# Mutating a minibinder against a TDP-43 N-terminal domain protein

The target was the TAR DNA-binding protein 43 N-terminal domain-containing protein from Clupeocephala.

Target sequence: MTECYIRVAEDENEEPMEIPSEEDGTVLLSTVAAQFPGACGLRYRSPVSQCMRGVRLVEGVLHAPESDWSNLVYVVNYPKGKIRSGSIGFI

Starting binder sequence: MEEYREIARALQREQRRLYKLRRAVKNEDYKEFLREPYYQAIRLHALALEQIEREAPPEEIERTLRETREKLMEINMLLAVIMALE

Structure prediction before any mutation:
């Protein structure tokens, strides 16, 4: 029950990557950022409204939009002016 | 700290290579078996990057980088065995 993951991509239509969640069901932004350098959050398409919504981020911890992460693909948010795709550049 | 970032980048490249190999495993039971070791490697690498960013004590960073490397070596060996069986 404790070995869960979320699916994260840079575009809704790209093949997502599995990012492990924590035992309490949350996801650390640092885990996401390790795979997507510069990531500052996540967003998703609400299945009810079809609008894009941000994932709640509190003190570096991402929280499921409802009681769980469901089978949604979460899209990486980057700060304004930073866009990463394919090639990962670390400084 | 830059030397630690270079080590972490090398480990990330290996992690990405192993991720692609795991995705290519055809036997679903073997693929599932690799999930937990792979997630452990992801977590260790992320922890190392966090430690580097906050400029943690060198012994802490070095331990986490070593643990990451050791986990990736384990996964690589398991994948080699699995690929030989397929």
């Amino acid at each position: 029950m404790t070995e869960c993951y979320i699916r994260v991509a840079e575009d809704e239509n790209e093949e997502p990557m599995e990012i492990p969640s924590e035992e309490d069901g949350t996801v650390l932004l640092s885990t996401v950022a390790a795979q997507f350098p510069g990531a500052c959050g996540l967003r998703y398409r609400s299945p009810v409204s079809q609008c894009m919504r941000g994932v709640r981020l509190v003190e570096g911890v991402l929280h499921a939009p409802e009681s769980d992460w469901s089978n949604l693909v979460y899209v990486v948010n980057y700060p304004k002016g930073k866009i990463r795709s394919g090639s990962i550049g670390f400084i | 700290m830059e030397e630690y970032r270079e080590i972490a980048r090398a480990l990330q490249r290996e992690q990405r290579r192993l991720y692609k190999l795991r995705r290519a495993v055809k036997n679903e039971d073997y693929k599932e078996f690799l999930r937990e070791p792979y997630y452990q490697a992801i977590r260790l690498h992320a922890l190392a990057l966090e430690q580097i960013e906050r400029e943690a004590p060198p012994e802490e960073i070095e331990r986490t980088l070593r643990e990451t490397r050791e986990k990736l070596m384990e996964i690589n060996m398991l994948l080699a065995v699995i690929m030989a069986l397929e």

All structures and binding effects described here were predicted by computation, and none was measured.

1. Once R16L was made, the predicted interaction with the target was undermined. R16, on the binder's first helix, had rested against the target's M17 and hydrogen-bonded to both the side chain and backbone of its Q35. The variant could not be placed reliably, perhaps because leucine's side chain cannot form such bonds. The starting design remained the baseline.

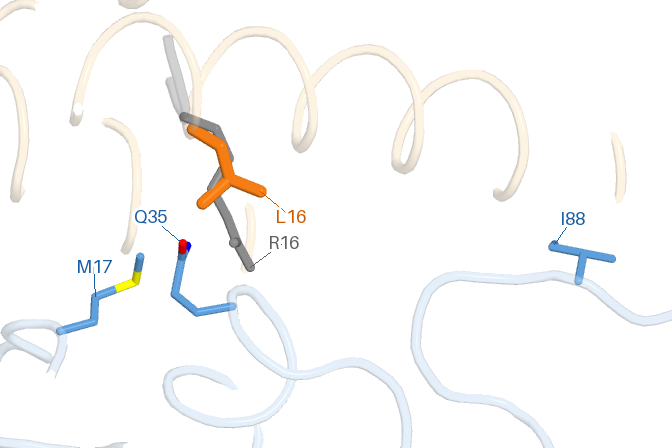
R16L beside the target's M17, Q35 and I88, with the old side chain in gray, the new one in orange and target residues in blue. Only one of the repeated predictions is pictured each time, with dashes for its possible hydrogen bonds; a bond that most other predictions lack is treated as absent in the text.

2. With R16Y+I42Y, binding was likely to be far poorer. Both R16's contacts and the fit of I42, on the second helix, against the target's P20 were at stake, and no dependable pose emerged. Either bulky ring might have fitted badly. The pair was discarded.

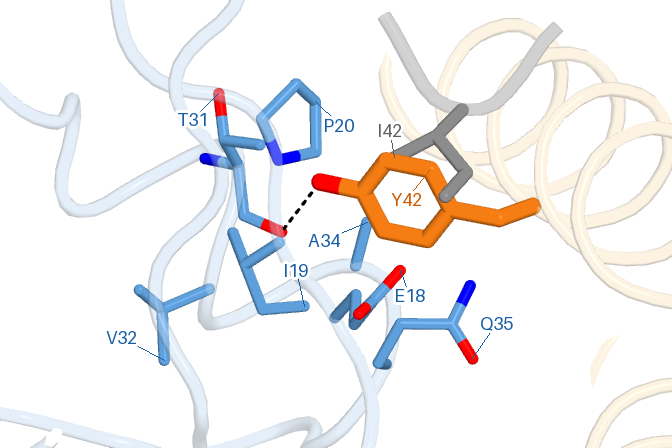
I42Y with nearby target residues, including P20, T31 and Q35.

3. Y39R lowered predicted binding and was rejected. Y39, on the second helix, had lain against the target's Y5, E18 and P20 and hydrogen-bonded to E18. Arginine's position was uncertain, but the result suggested that a ring suited this patch better than a flexible charged chain, despite the acid nearby.

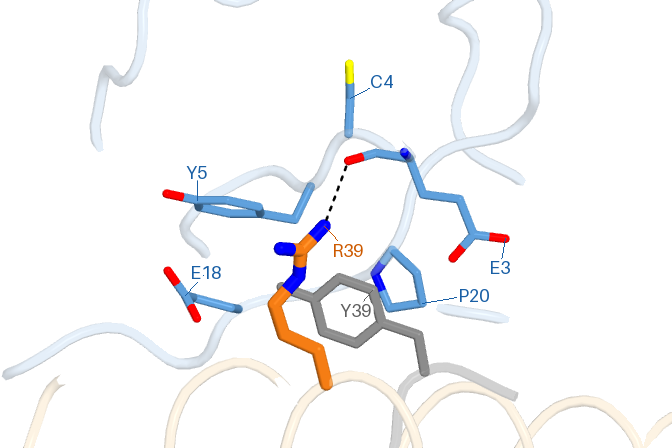
Y39R near the target's E3, Y5, E18 and P20.

4. The effect of A24E on predicted binding was positive. Neither residue at this first-helix position made lasting contact with the target, although the binder's R35 and Y39 now touched the target's E3. Any benefit was presumably indirect. A24E entered the baseline.

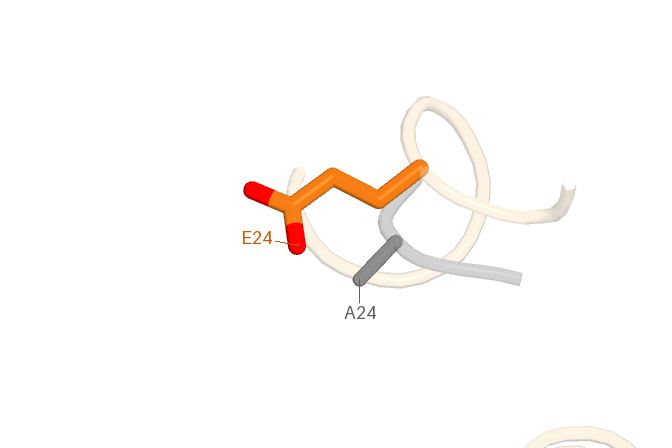
A24E, with no target residue close enough to be drawn.

5. After E36Q+R43H, the binder was expected to bind much more loosely. On the second helix, E36 had sat near the like charge of the target's E3, while R43 formed salt bridges with E3 and E22, touched P20 and hydrogen-bonded to the backbone of S21. Losing that long cation may have outweighed any relief of repulsion, but the pose was unresolved and neither mutation was tested alone. Both were dropped.

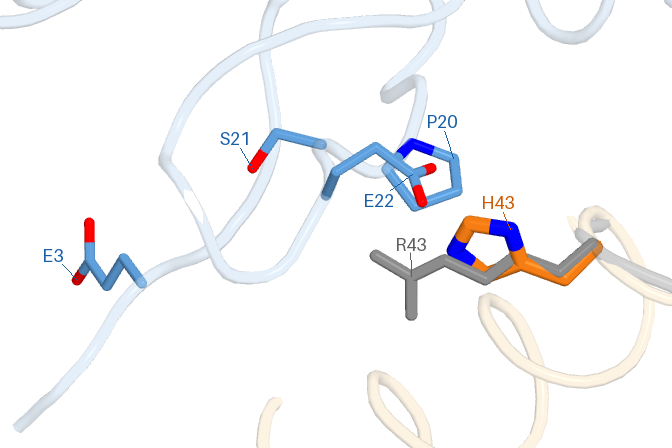
R43H near the target's E3, P20, S21 and E22.

6. Y39H greatly strengthened the predicted interaction. Histidine kept tyrosine's packing with the target's Y5, E18 and P20 and its hydrogen bond to E18, but no longer touched E3. The binder's R35 exchanged its E3 contact for a hydrogen bond to Y5, and its E36 no longer lay near E3. A smaller polar ring apparently let the surfaces settle together better. Y39H was carried forward.

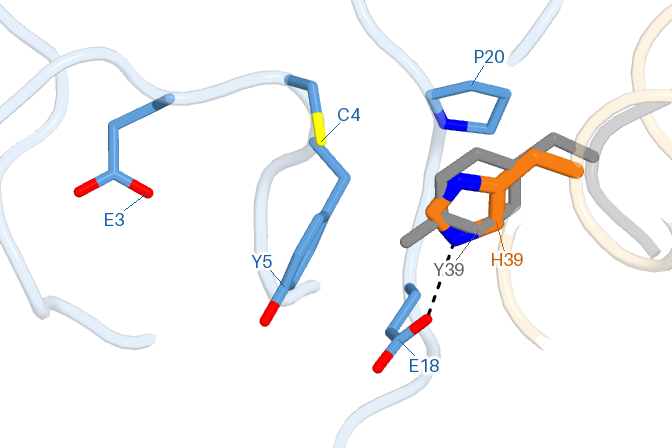
Y39H near the target's E3, Y5, E18 and P20.

7. With H45Y+E50L, both on the second helix, binding was likely to be better. Y45 lay against the target's A34, as histidine had, and neither residue at position 50 showed a persistent contact in this comparison. Greater hydrophobicity may have helped, but the contacts did not explain the gain or assign it to either mutation. Both joined the baseline.

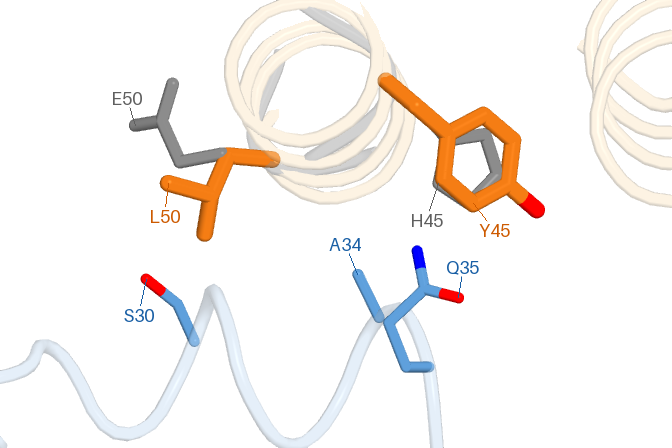
H45Y+E50L near the target's S30, A34 and Q35.

8. Predicted binding went up with Y38F+A56E. Y38, on the second helix, had only grazed the target's M17, and F38 held no stable contact; position 56, in a loop, had none before or after. Elsewhere, the binder's R23 gained hydrogen bonds to the backbone of the target's E15 and P16, and its R35 settled against E18. This suggested an indirect adjustment, attributable only to the pair. Both were kept.

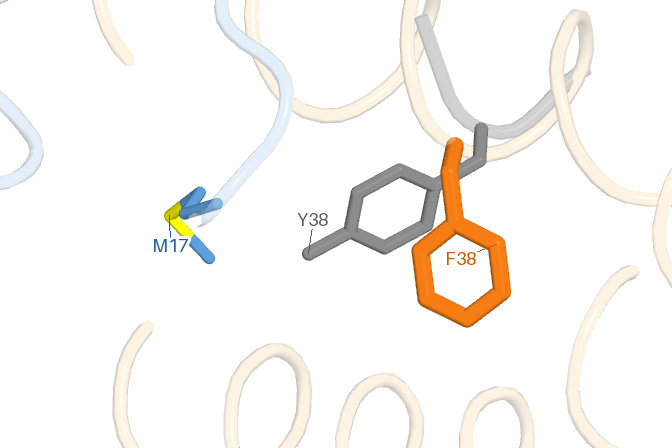
Y38F beside the target's M17.

9. The computed effect of Q15K was strongly negative. Q15, on the first helix, had hydrogen-bonded to the target's Q35, and the variant had no trustworthy placement. An amide both donates and accepts hydrogen bonds, whereas lysine only donates and adds a charge, which may have suited this neutral partner poorly. Q15 stayed.

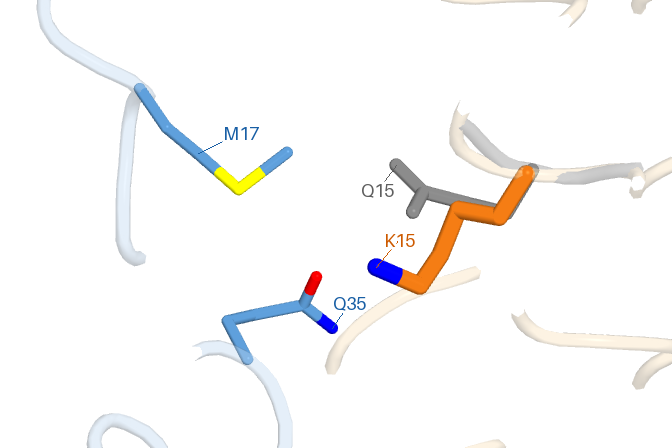
Q15K near the target's M17 and Q35, with the variant laid onto the earlier design's pose.

10. After R35A+L50M, the binder was predicted to bind about as before. R35, on the second helix, had packed against the target's Y5 and E18, with a hydrogen bond to the former and a salt bridge to the latter; alanine merely brushed E18. L50 by now touched the target's S30, which methionine did not. A salt bridge gained between the binder's R23 and the target's E15 may have compensated. The baseline was unchanged.

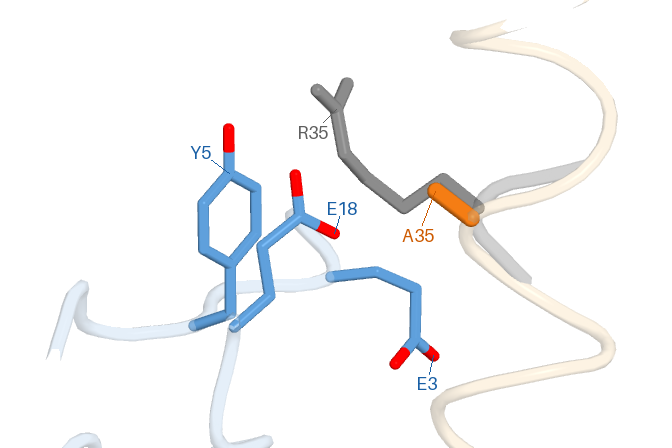
R35A near the target's E3, Y5 and E18.

11. Once R43K was made, the predicted interaction was preserved at about the baseline level. Lysine, another long cation, reproduced arginine's contacts with the target's P20, S21 backbone and E22. The binder's R16 lost touch with M17, and its R23 traded a backbone hydrogen bond to E15 for a salt bridge. The mutation was not adopted.

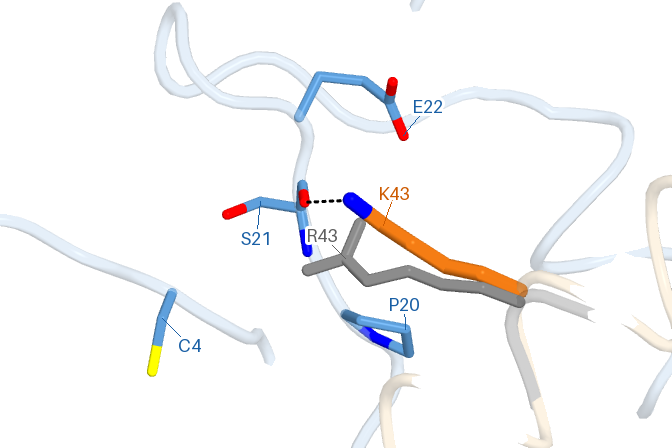
R43K near the target's P20, S21 and E22.

12. With R43I, binding was likely to be comparable. Isoleucine kept the packing against the target's P20 but gave up the hydrogen bond to S21 and the salt bridge to E22. Those polar contacts therefore seemed dispensable, perhaps because water competes for such partners. The baseline retained R43.

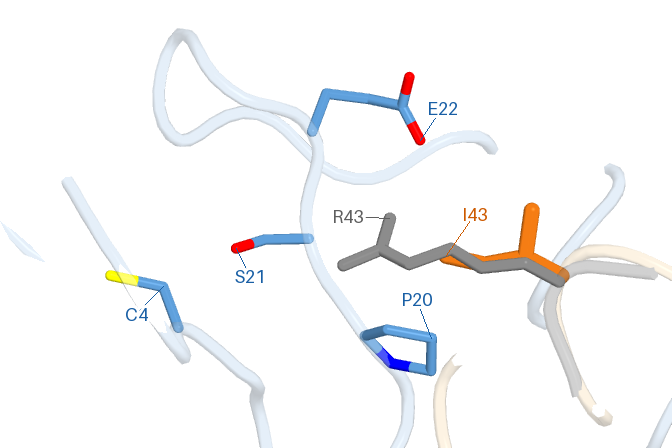
R43I near the target's P20, S21 and E22.

13. Predicted binding went down with R43F. Phenylalanine lay against the target's P20 and S21 without arginine's polar bonds, while the binder's R23 gained a salt bridge to E15. Since isoleucine had lost the same bonds without penalty, the broad, rigid ring was the likelier cause. It was rejected.

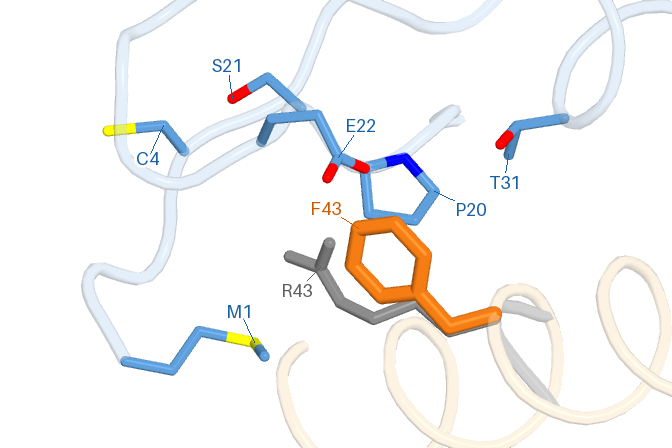
R43F with nearby target residues, including P20, S21 and E22.

14. The effect of Q12T+Y45L on modelled binding was sharply negative. On the first helix, Q12's hydrogen bond to the target's Q35 gave way to one from T12 to the backbone of A34. L45 still touched A34, but the binder's H39 lost its packing and hydrogen bond with the target's E18. The smaller side chains may together have shifted the binder, and neither was kept.

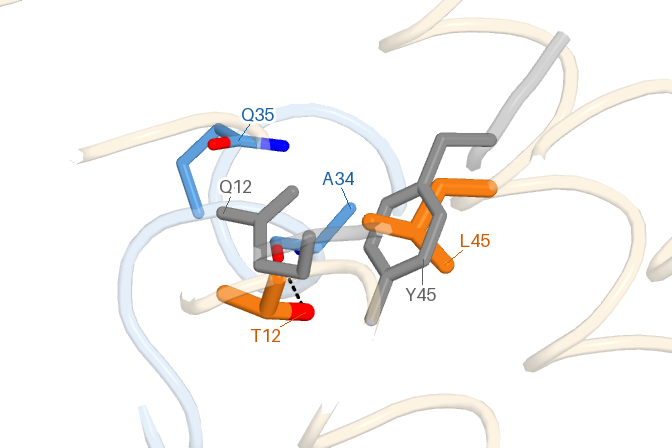
Q12T+Y45L near the target's A34 and Q35.

15. After R16E, the binder was expected to bind far more loosely, and its placement became uncertain. R16 had lain along the target's M17 and hydrogen-bonded to the backbone of Q35. Glutamate is shorter, cannot donate to a backbone carbonyl and brings negative charge to an acidic target. As with leucine, losing arginine's reach and donor groups was a plausible cause. R16 stayed.

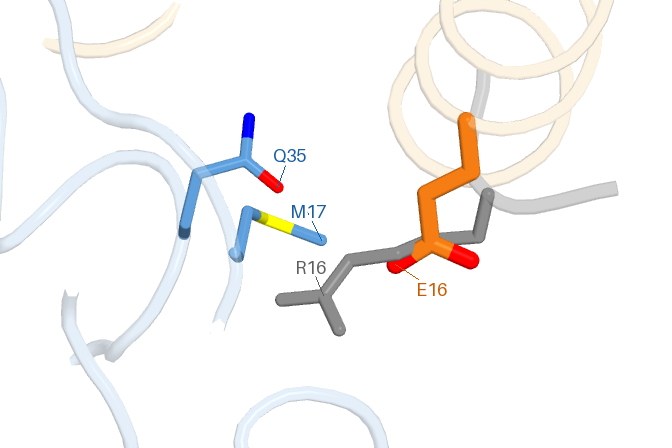
R16E near the target's M17 and Q35.

16. Y45F+L50F weakened the predicted interaction. F45 still met the target's A34, but F50 lost leucine's contact with S30, and the binder's Q12 moved its hydrogen bond from Q35 to the backbone of A34. The missing hydroxyl, the bulkier residue 50 or both could have been responsible. The pair was set aside.

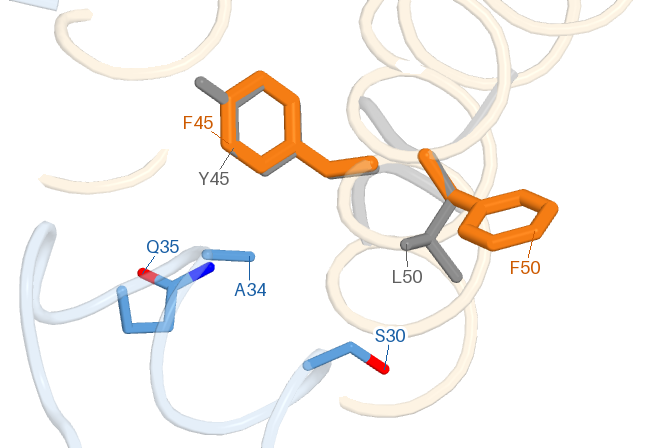
Y45F+L50F near the target's S30, A34 and Q35.

17. With A46H, binding was likely to be poorer. A46, on the second helix, had sat against the target's T31. Histidine touched S30, T31 and A34 and hydrogen-bonded to S30 and T31, but the binder's L50 lost contact with S30. Despite its added bonds, the ring may have crowded a spot where the helices fitted closely. Alanine was retained.

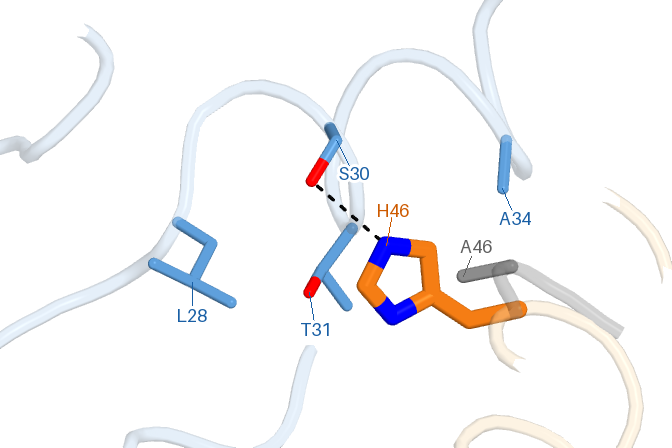
A46H near the target's L28, S30, T31 and A34.

18. Predicted binding fell steeply with Y45W. Tryptophan still touched the target's A34, but the binder's Q12 lost its hydrogen bond to Q35 and its R16 no longer rested on M17. The larger ring may have disturbed the seating of the first helix. Y45 stayed.

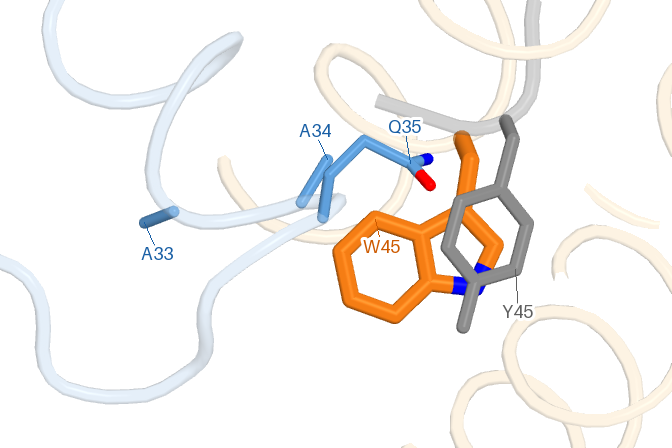
Y45W near the target's A33, A34 and Q35.

19. The effect of E32A on predicted binding was roughly neutral. E32, on the second helix, had been close to the target's E3, whereas alanine made no lasting contact. The repulsion between these acids had apparently cost little, and the baseline stood.

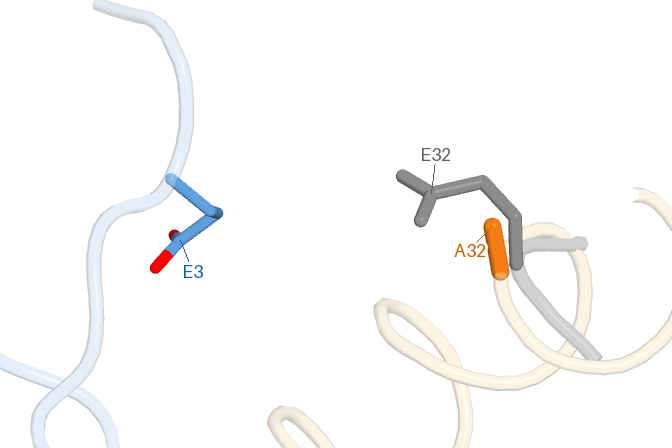
E32A beside the target's E3.

The best design was the baseline established in trial 8, carrying A24E+Y38F+Y39H+H45Y+E50L+A56E. It had a confidently modelled interface and was predicted to bind far better than the starting design.

Final binder sequence: MEEYREIARALQREQRRLYKLRREVKNEDYKEFLREPFHQAIRLYALALLQIEREEPPEEIERTLRETREKLMEINMLLAVIMALE

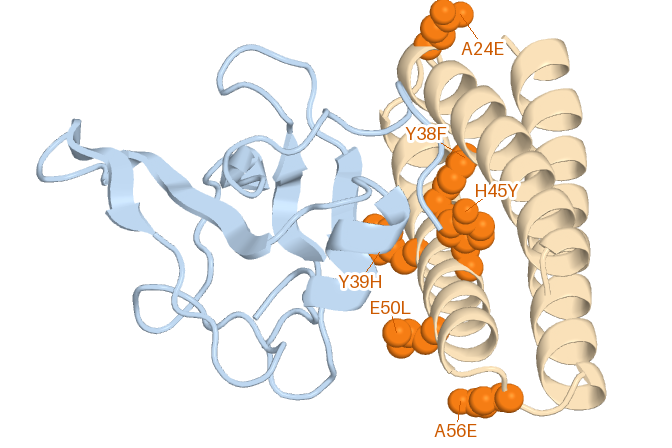
The final complex, with the target in pale blue, the binder in pale orange and side chains that differ from the start as orange spheres.

On the binder's first helix, the predictions favored long polar side chains: glutamines at 12 and 15 to bond with the target's Q35, and arginine at 16 to span M17 and the Q35 backbone. The binder's Y19, R22 and R23 engaged the target's E15 to E18 stretch, but were never varied.

On the second helix, the predictions favored a compact polar ring, histidine, at 39 against the target's Y5, E18 and P20. The binder's I42 covered P20, which position 43 could meet about equally well with arginine, lysine or isoleucine. Against the target's S30, T31 and A34, the preferred arrangement was tyrosine at 45, a small residue at 46 and leucine at 50, alongside the untested L49. The binder's R35 appeared replaceable, though it was changed only in a pair.

The predictions argued against lysine at 15, leucine or glutamate at 16, arginine at 39, and bulk such as phenylalanine at 43, histidine at 46 or tryptophan at 45. Overall, they favored a close fit that preserved the hydrogen bonds to the target's Q35 and E18 over simply adding contacts or charge.